The target is a LacI regulatory protein from Betaproteobacteria, possibly a single domain of it. The site combines helical surface with neighbouring loops, and the binder is a 91-residue helical minibinder.

Target sequence: MTISEPRWLVLLRAEAGRTSIQAVATRIGYSRTGVSLVLAGKYPGKTDRIAKAALQALEEAVDCPYLGQPLAGHECRANAMAKTPTHNPMKLSLWRACQQCIHNPKFGGSNA

Starting binder: SRERIEEFFEEQFDRAMDRLIEELESEEDVEEFRRRYQQVAEEVREDFLRYLRRELGVPEEELREFKRDLEDFTDAAFEVFLEEYRERRRR

Here is the predicted structure of the unmutated complex.
């Protein structure tokens, strides 16, 4: 049973699974071993910097499952966190999909 | 910063471990791997602490703190590298 994980860790785990631990480590500027330890819950140091690096690198482009295309991380957050768009059926449909989407910031933990 | 310095150590250690695993015999020997791992980890830690002292001028009090953090990291990483060693032998 998994307690809700911080957003940076969710993103890190997803990218490592999509590509590899080596690839995601290179992308965020960390050691393969450090990333492996973080994913296993065994990293002995503070994770503040790796969390920031993961957010910056992995939120730069998000494969949007509803739109079927990549979005910039800030665009994804804007869509998910928008006020409910009651006057536009297409935006409402997207907004509803975002409320259940793993990429929604509300499902990530705080790391500030 | 301290975290950036630790990240640099971790990258150096990754490289040292890649070389170690490539150098070991084809036969799986966990006790030999453990012995060589401890030896290499100590060497890399001491080389790095020497670098911090000589090139960056880090005070001895901070060096002792770095040493403990590096030991914690290499202790935690043993199982990760042991599994990598075993996987390479199976291939």

On the target, the site takes in Arg32, Thr33, Gly34, Ser36, Leu37 and Arg49 in helices, and Gly29, Tyr30, Ser31, Lys42, Tyr43, Pro44 and Lys46 in loops. All structures and outcomes here are computed, with nothing measured at the bench. Each step changes the binder and is compared with the parent sequence, the best design so far.

## Step 1: Positions 7 and 81

What do E7N and F81W do? In helix 1, Glu7 packs against and hydrogen-bonds to the target's Tyr30 and forms a salt bridge with Arg49. In helix 3, Phe81 rests on Thr33.

Result: The modelled interface improves greatly, and this becomes the parent sequence. Asn7 keeps only the Tyr30 packing, while the binder's Glu3 takes over the Arg49 bridge. Trp81 hydrogen-bonds to Thr33, which phenylalanine's side chain cannot do. That may help, though neither change is tested alone.

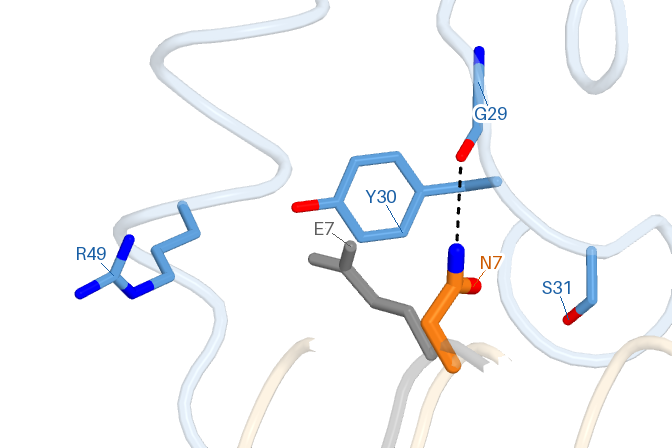
E7N, with the old side chain gray, the new one orange, and target Gly29, Tyr30, Ser31 and Arg49 blue. Only one of the repeated predictions is pictured each time, with dashes for its possible hydrogen bonds; the discussion ignores those that don't recur across predictions.

## Step 2: Positions 14, 73 and 80

How do D14E, F73V and V80G fare? Asp14, in helix 1, hydrogen-bonds to the target's Thr33 and the Arg32–Thr33 backbone. In helix 3, Phe73 covers target Thr33, Leu37 and Tyr43, and Val80 meets Ser36 and Leu37.

Result: The variant ranks far lower, with no reliable placement on the target. Smaller side chains probably uncover Leu37, and the longer glutamate may overshoot the backbone.

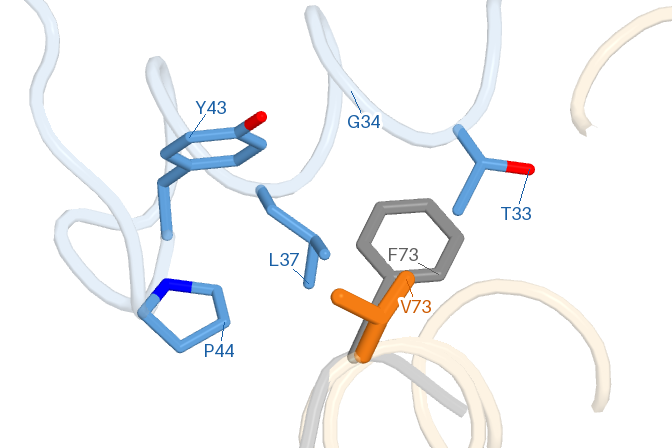
F73V laid onto the earlier pose, near target Thr33, Leu37 and Tyr43.

## Step 3: Positions 3, 73 and 84

What follows from E3I, F73A and E84Y? Glu3 and Glu84 pair with the target's Arg49 and Arg32, and Phe73 lies against Leu37 and its neighbours.

Result: Predicted binding is much worse, and the pose is uncertain. Losing the acids, the aromatic ring or both could be responsible.

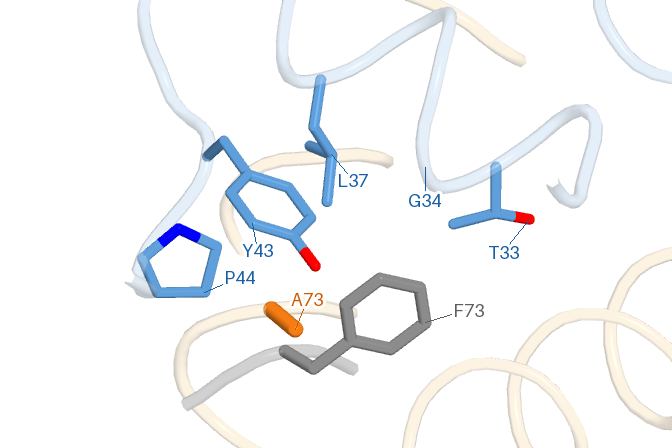
F73A beside target Thr33, Leu37 and Tyr43.

## Step 4: Positions 77 and 84

What about A77S and E84D, both in helix 3? Ala77 grazes the target's Thr33 and Leu37, and Glu84 bridges to Arg32.

Result: The modelled interface deteriorates sharply. Ser77 still grazes the same residues and Asp84 keeps the bridge, so the contacts do not explain it. A hydroxyl may be unwelcome beside leucine.

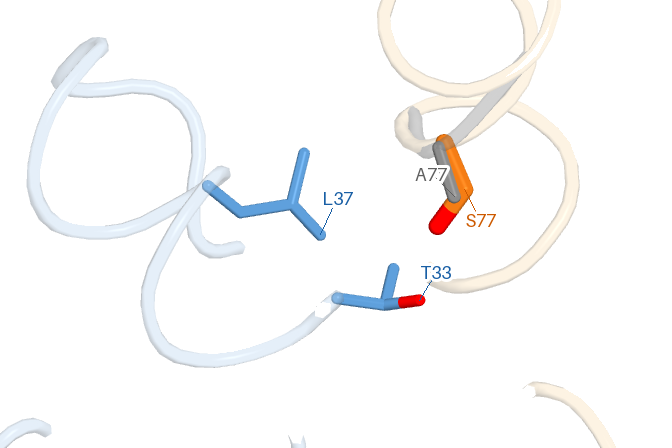
A77S beside target Thr33 and Leu37.

## Step 5: Positions 7 and 81

How do N7Q and W81F compare with the parent sequence? Asn7 leans on the target's Tyr30, and Trp81 hydrogen-bonds to Thr33.

Result: The pair scores far below it. Gln7 adds a hydrogen bond to the Gly29 backbone, but Phe81 merely packs against Thr33, and the binder's Glu3 loses its Arg49 bridge. This fits a useful role for tryptophan without isolating it.

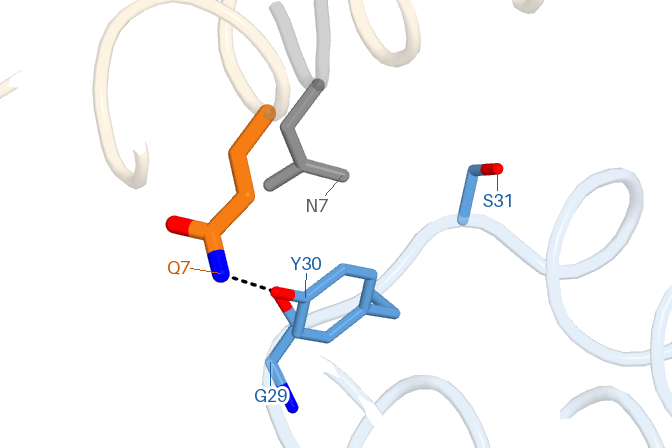
N7Q beside target Gly29, Tyr30 and Ser31.

## Step 6: Positions 13, 14 and 84

What happens with F13D, D14E and E84A? Phe13 brushes the target's Thr33, Asp14 holds the Arg32–Thr33 backbone, and Glu84 pairs with Arg32.

Result: The design ranks much lower and has no dependable pose. Asp13 may disturb the binder's own packing, while the other changes could loosen its hold around Arg32.

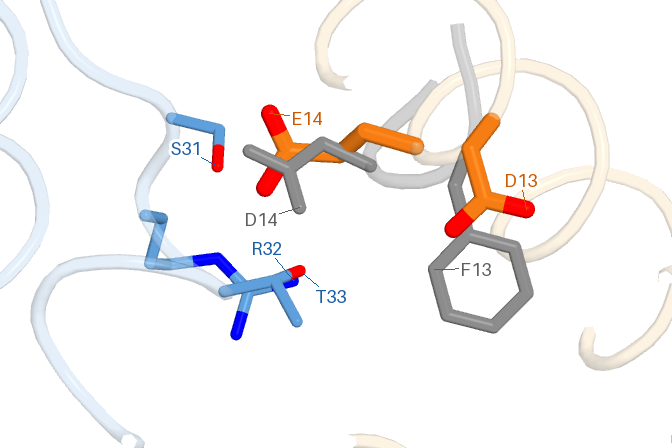
D14E and F13D near target Ser31, Arg32 and Thr33.

## Step 7: Positions 3, 73 and 76

What do E3G, F73D and A76V bring? Glu3 pairs with the target's Arg49, Phe73 spans Thr33, Leu37 and Tyr43, and Ala76 sits against Leu37 and Pro44.

Result: The variant is predicted to bind far worse, with its position unresolved. Charge against a largely nonpolar patch is a likely cost, and valine may crowd it.

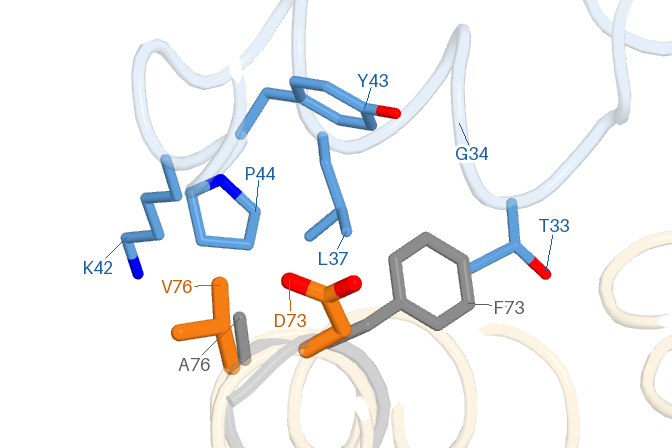
F73D and A76V laid onto the earlier pose, near target Leu37, Tyr43 and Pro44.

## Step 8: Positions 3, 10 and 77

Where do E3K, E10Q and A77D lead? Glu3 bridges to the target's Arg49, Glu10 hydrogen-bonds to Ser31 and Tyr43, and Ala77 lightly touches Thr33 and Leu37.

Result: The modelled interface deteriorates badly, leaving no trustworthy pose. Lys3 may repel Arg49, Gln10 may accept hydrogen bonds less well, and Asp77 would put charge beside Leu37.

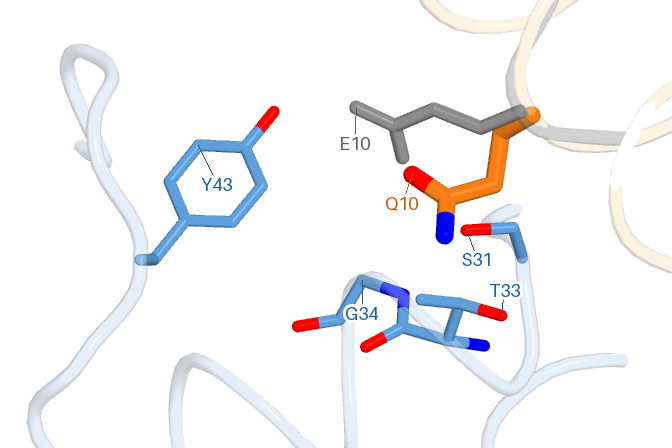
E10Q laid onto the earlier pose, near target Ser31, Thr33 and Tyr43.

## Step 9: Positions 3 and 14

What is the effect of E3Q and D14N, which turn acids into amides? Glu3 pairs with the target's Arg49, and Asp14 binds the Arg32–Thr33 backbone.

Result: This scores far below the parent sequence, and the model cannot place it with confidence. Side-chain size hardly changes, suggesting that a carboxylate matters at one or both positions.

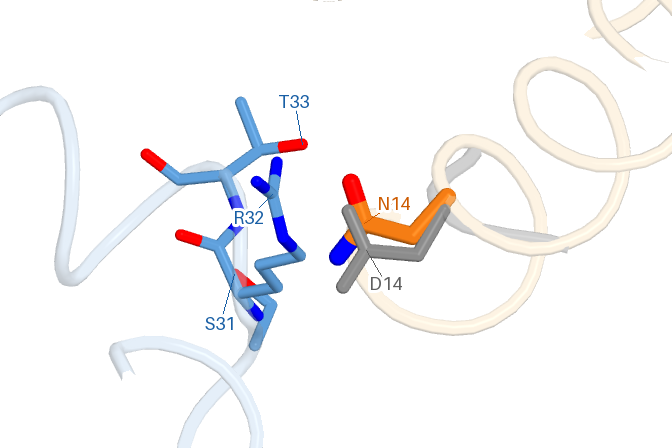
D14N laid onto the earlier pose, near target Ser31, Arg32 and Thr33.

## Step 10: Positions 7 and 14

How does the binder respond to N7H and D14M? Asn7 contacts the target's Tyr30, and Asp14 hydrogen-bonds at Arg32 and Thr33.

Result: It ranks far lower, without a credible pose. Methionine is a poor partner for backbone NH groups, a plausible cause, though His7 may contribute.

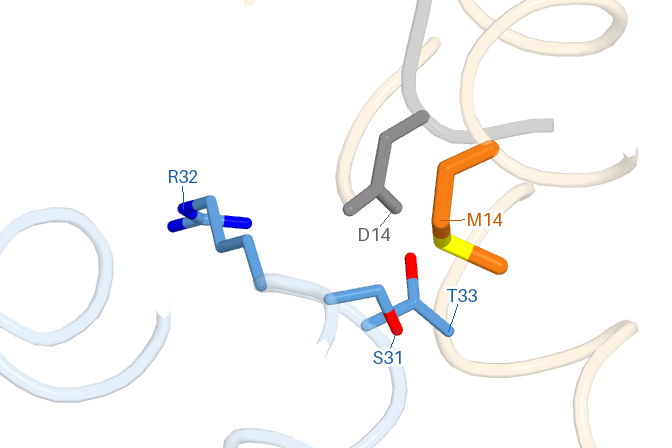
D14M beside target Ser31, Arg32 and Thr33.

## Step 11: Positions 44 and 67

What comes of V44A in helix 2 and K67R in helix 3? Neither of these binder residues steadily contacts the target.

Result: The design is predicted to bind better and becomes the parent sequence. The new residues also stay clear of the target. Elsewhere, the binder's Glu10 packs against Tyr43 and its Glu11 and Asp14 against Ser31, while the Glu84 bridge to Arg32 disappears. The effect seems indirect, perhaps a shift in helix packing.

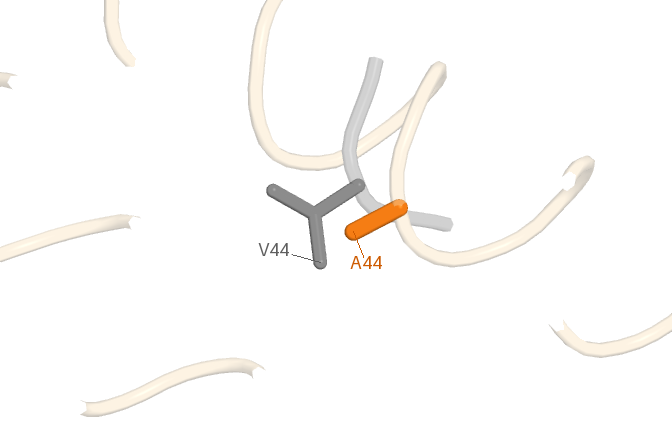
V44A, with no target residue near enough to draw.

## Step 12: Positions 73 and 77

What do F73R and A77P do within helix 3? Phe73 covers the target's Thr33, Leu37 and Tyr43, with Ala77 just reaching the first two.

Result: Predicted binding is far worse, and no convincing pose emerges. Arginine probably suits the nonpolar patch poorly, and proline may kink the helix.

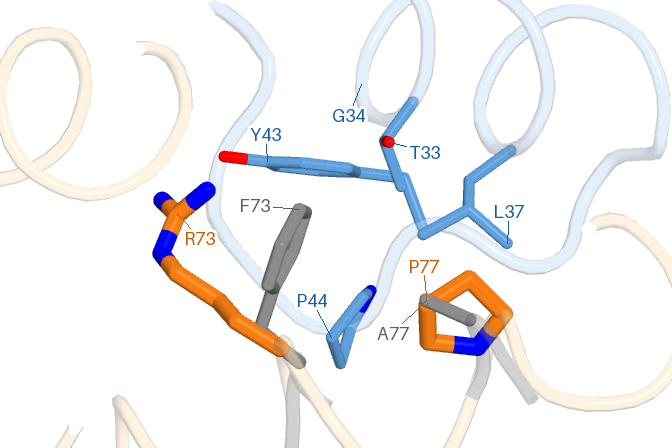
F73R and A77P laid onto the earlier pose, near target Thr33, Leu37 and Tyr43.

## Step 13: Positions 11, 72 and 84

How do E11L, D72N and E84D fare together? Glu11 touches the target's Ser31, Asp72 rests on Pro44, and Glu84 now has no steady partner.

Result: The modelled interface improves, giving a new parent sequence. Leu11 and Asn72 keep those contacts without a charge, which may ease their burial, and Asp84 restores the Arg32 bridge. E84D also appears in step 4, so Ser77 is the likelier culprit there, although the backgrounds differ.

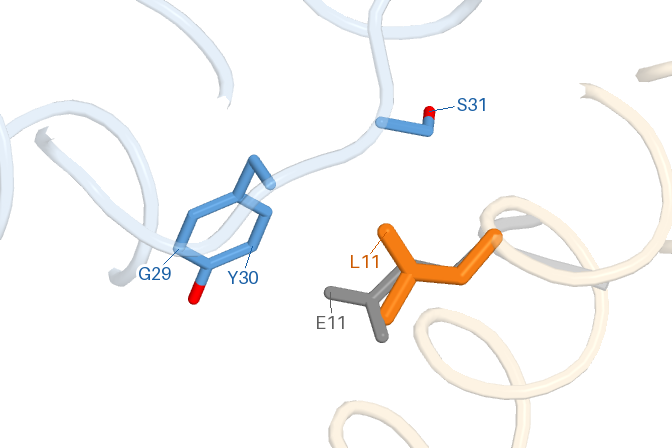
E11L beside target Gly29, Tyr30 and Ser31.

## Step 14: Positions 26, 28 and 58

What about S26G, E28T and V58I? All lie in binder loops with no lasting target contact.

Result: The variant ranks about level, and the parent sequence stays. The new residues likewise make no steady contact, which probably explains the tie.

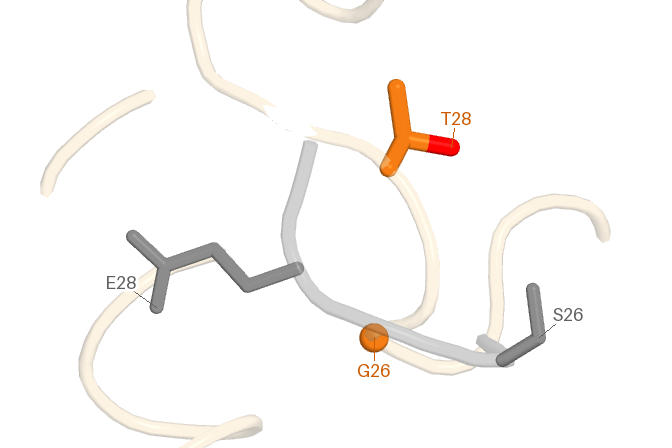
S26G and E28T, with the old binder laid onto the new pose and no target residue nearby.

## Step 15: Positions 56 and 85

What follows from L56V in helix 2 and Y85F in helix 3? Neither original residue consistently reaches the target.

Result: Predicted binding is essentially unchanged, so neither change is kept. The binder's Glu3 gains a bridge to Arg49, which apparently adds little here.

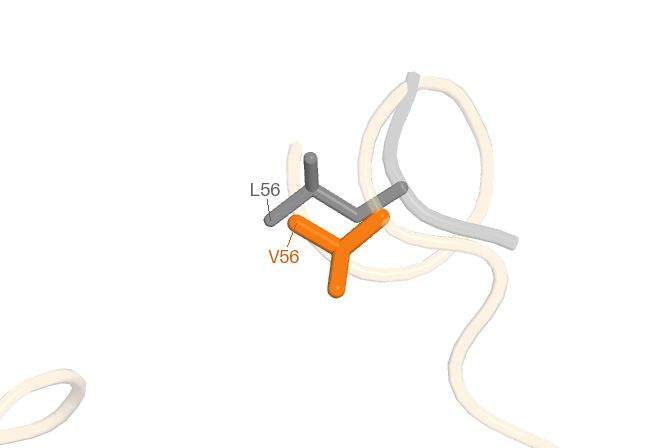
L56V, with no target residue close enough to show.

## Step 16: Positions 61 and 88

What happens with E61D and R88A? The original residues sit at opposite ends of helix 3, off the interface.

Result: The design scores roughly the same, and the parent sequence stands. Both positions remain out of contact and seem tolerant of these changes.

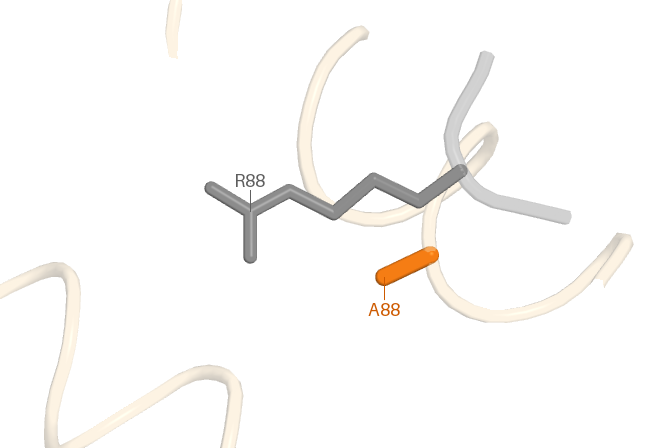
R88A, with no target residue within drawing range.

## Step 17: Positions 14 and 72

Where do D14S and N72L lead? Asp14 packs against the target's Ser31 and Arg32 and hydrogen-bonds at Arg32 and Thr33, while Asn72 touches Pro44.

Result: The modelled interface deteriorates greatly. Ser14 keeps the Thr33 hydrogen bonds but loses Ser31 and Arg32, whereas Leu72 still meets Pro44. The short, neutral serine is the likelier cause, though it is not tested alone.

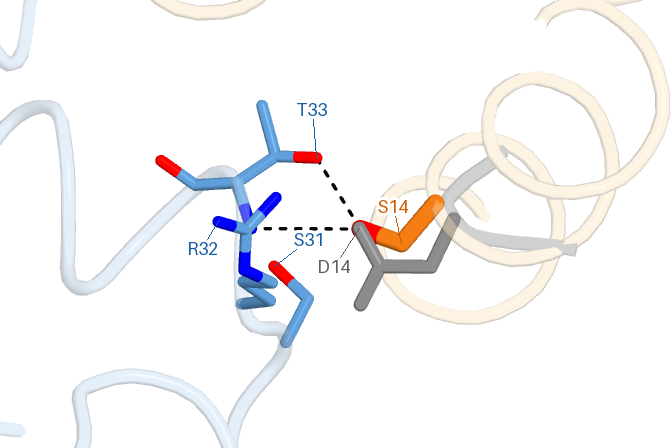
D14S beside target Ser31, Arg32 and Thr33.

## What the target wants

The best design comes from step 13 and carries E7N, E11L, V44A, K67R, D72N, F81W and E84D. It ranks far above the start, with a confidently predicted interface.

Final binder: SRERIENFFELQFDRAMDRLIEELESEEDVEEFRRRYQQVAEEAREDFLRYLRRELGVPEEELREFRRDLENFTDAAFEVWLEDYRERRRR

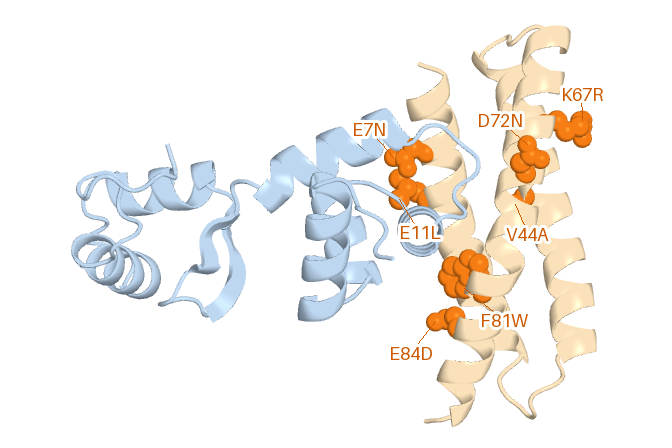
The final complex, with the target pale blue, the binder pale orange, and side chains that differ from the start as orange spheres.

Because changes always come in groups, the role of each position is inferred. On binder helix 1, the predictions favor Asp14, a short acid that fits the target's Arg32–Thr33 backbone, and Glu10, which hydrogen-bonds to Ser31 and Tyr43. Beside them, Asn7 meets Gly29 and Tyr30, and Leu11 rests on Ser31.

On helix 3, they favor aromatic Phe73 over the target's Thr33, Leu37 and Tyr43, with small nonpolar Ala76, Ala77 and Val80 around Leu37. Trp81 offers Thr33 a hydrogen bond, and Asn72 lies against Pro44. At the edges, Glu3 faces target Arg49 and Asp84 pairs with Arg32, though such salt bridges alone do not track the ranking.

The predictions argue against replacing Asp14 or Phe73, putting polar or charged side chains at 77, and breaking helix 3 with proline.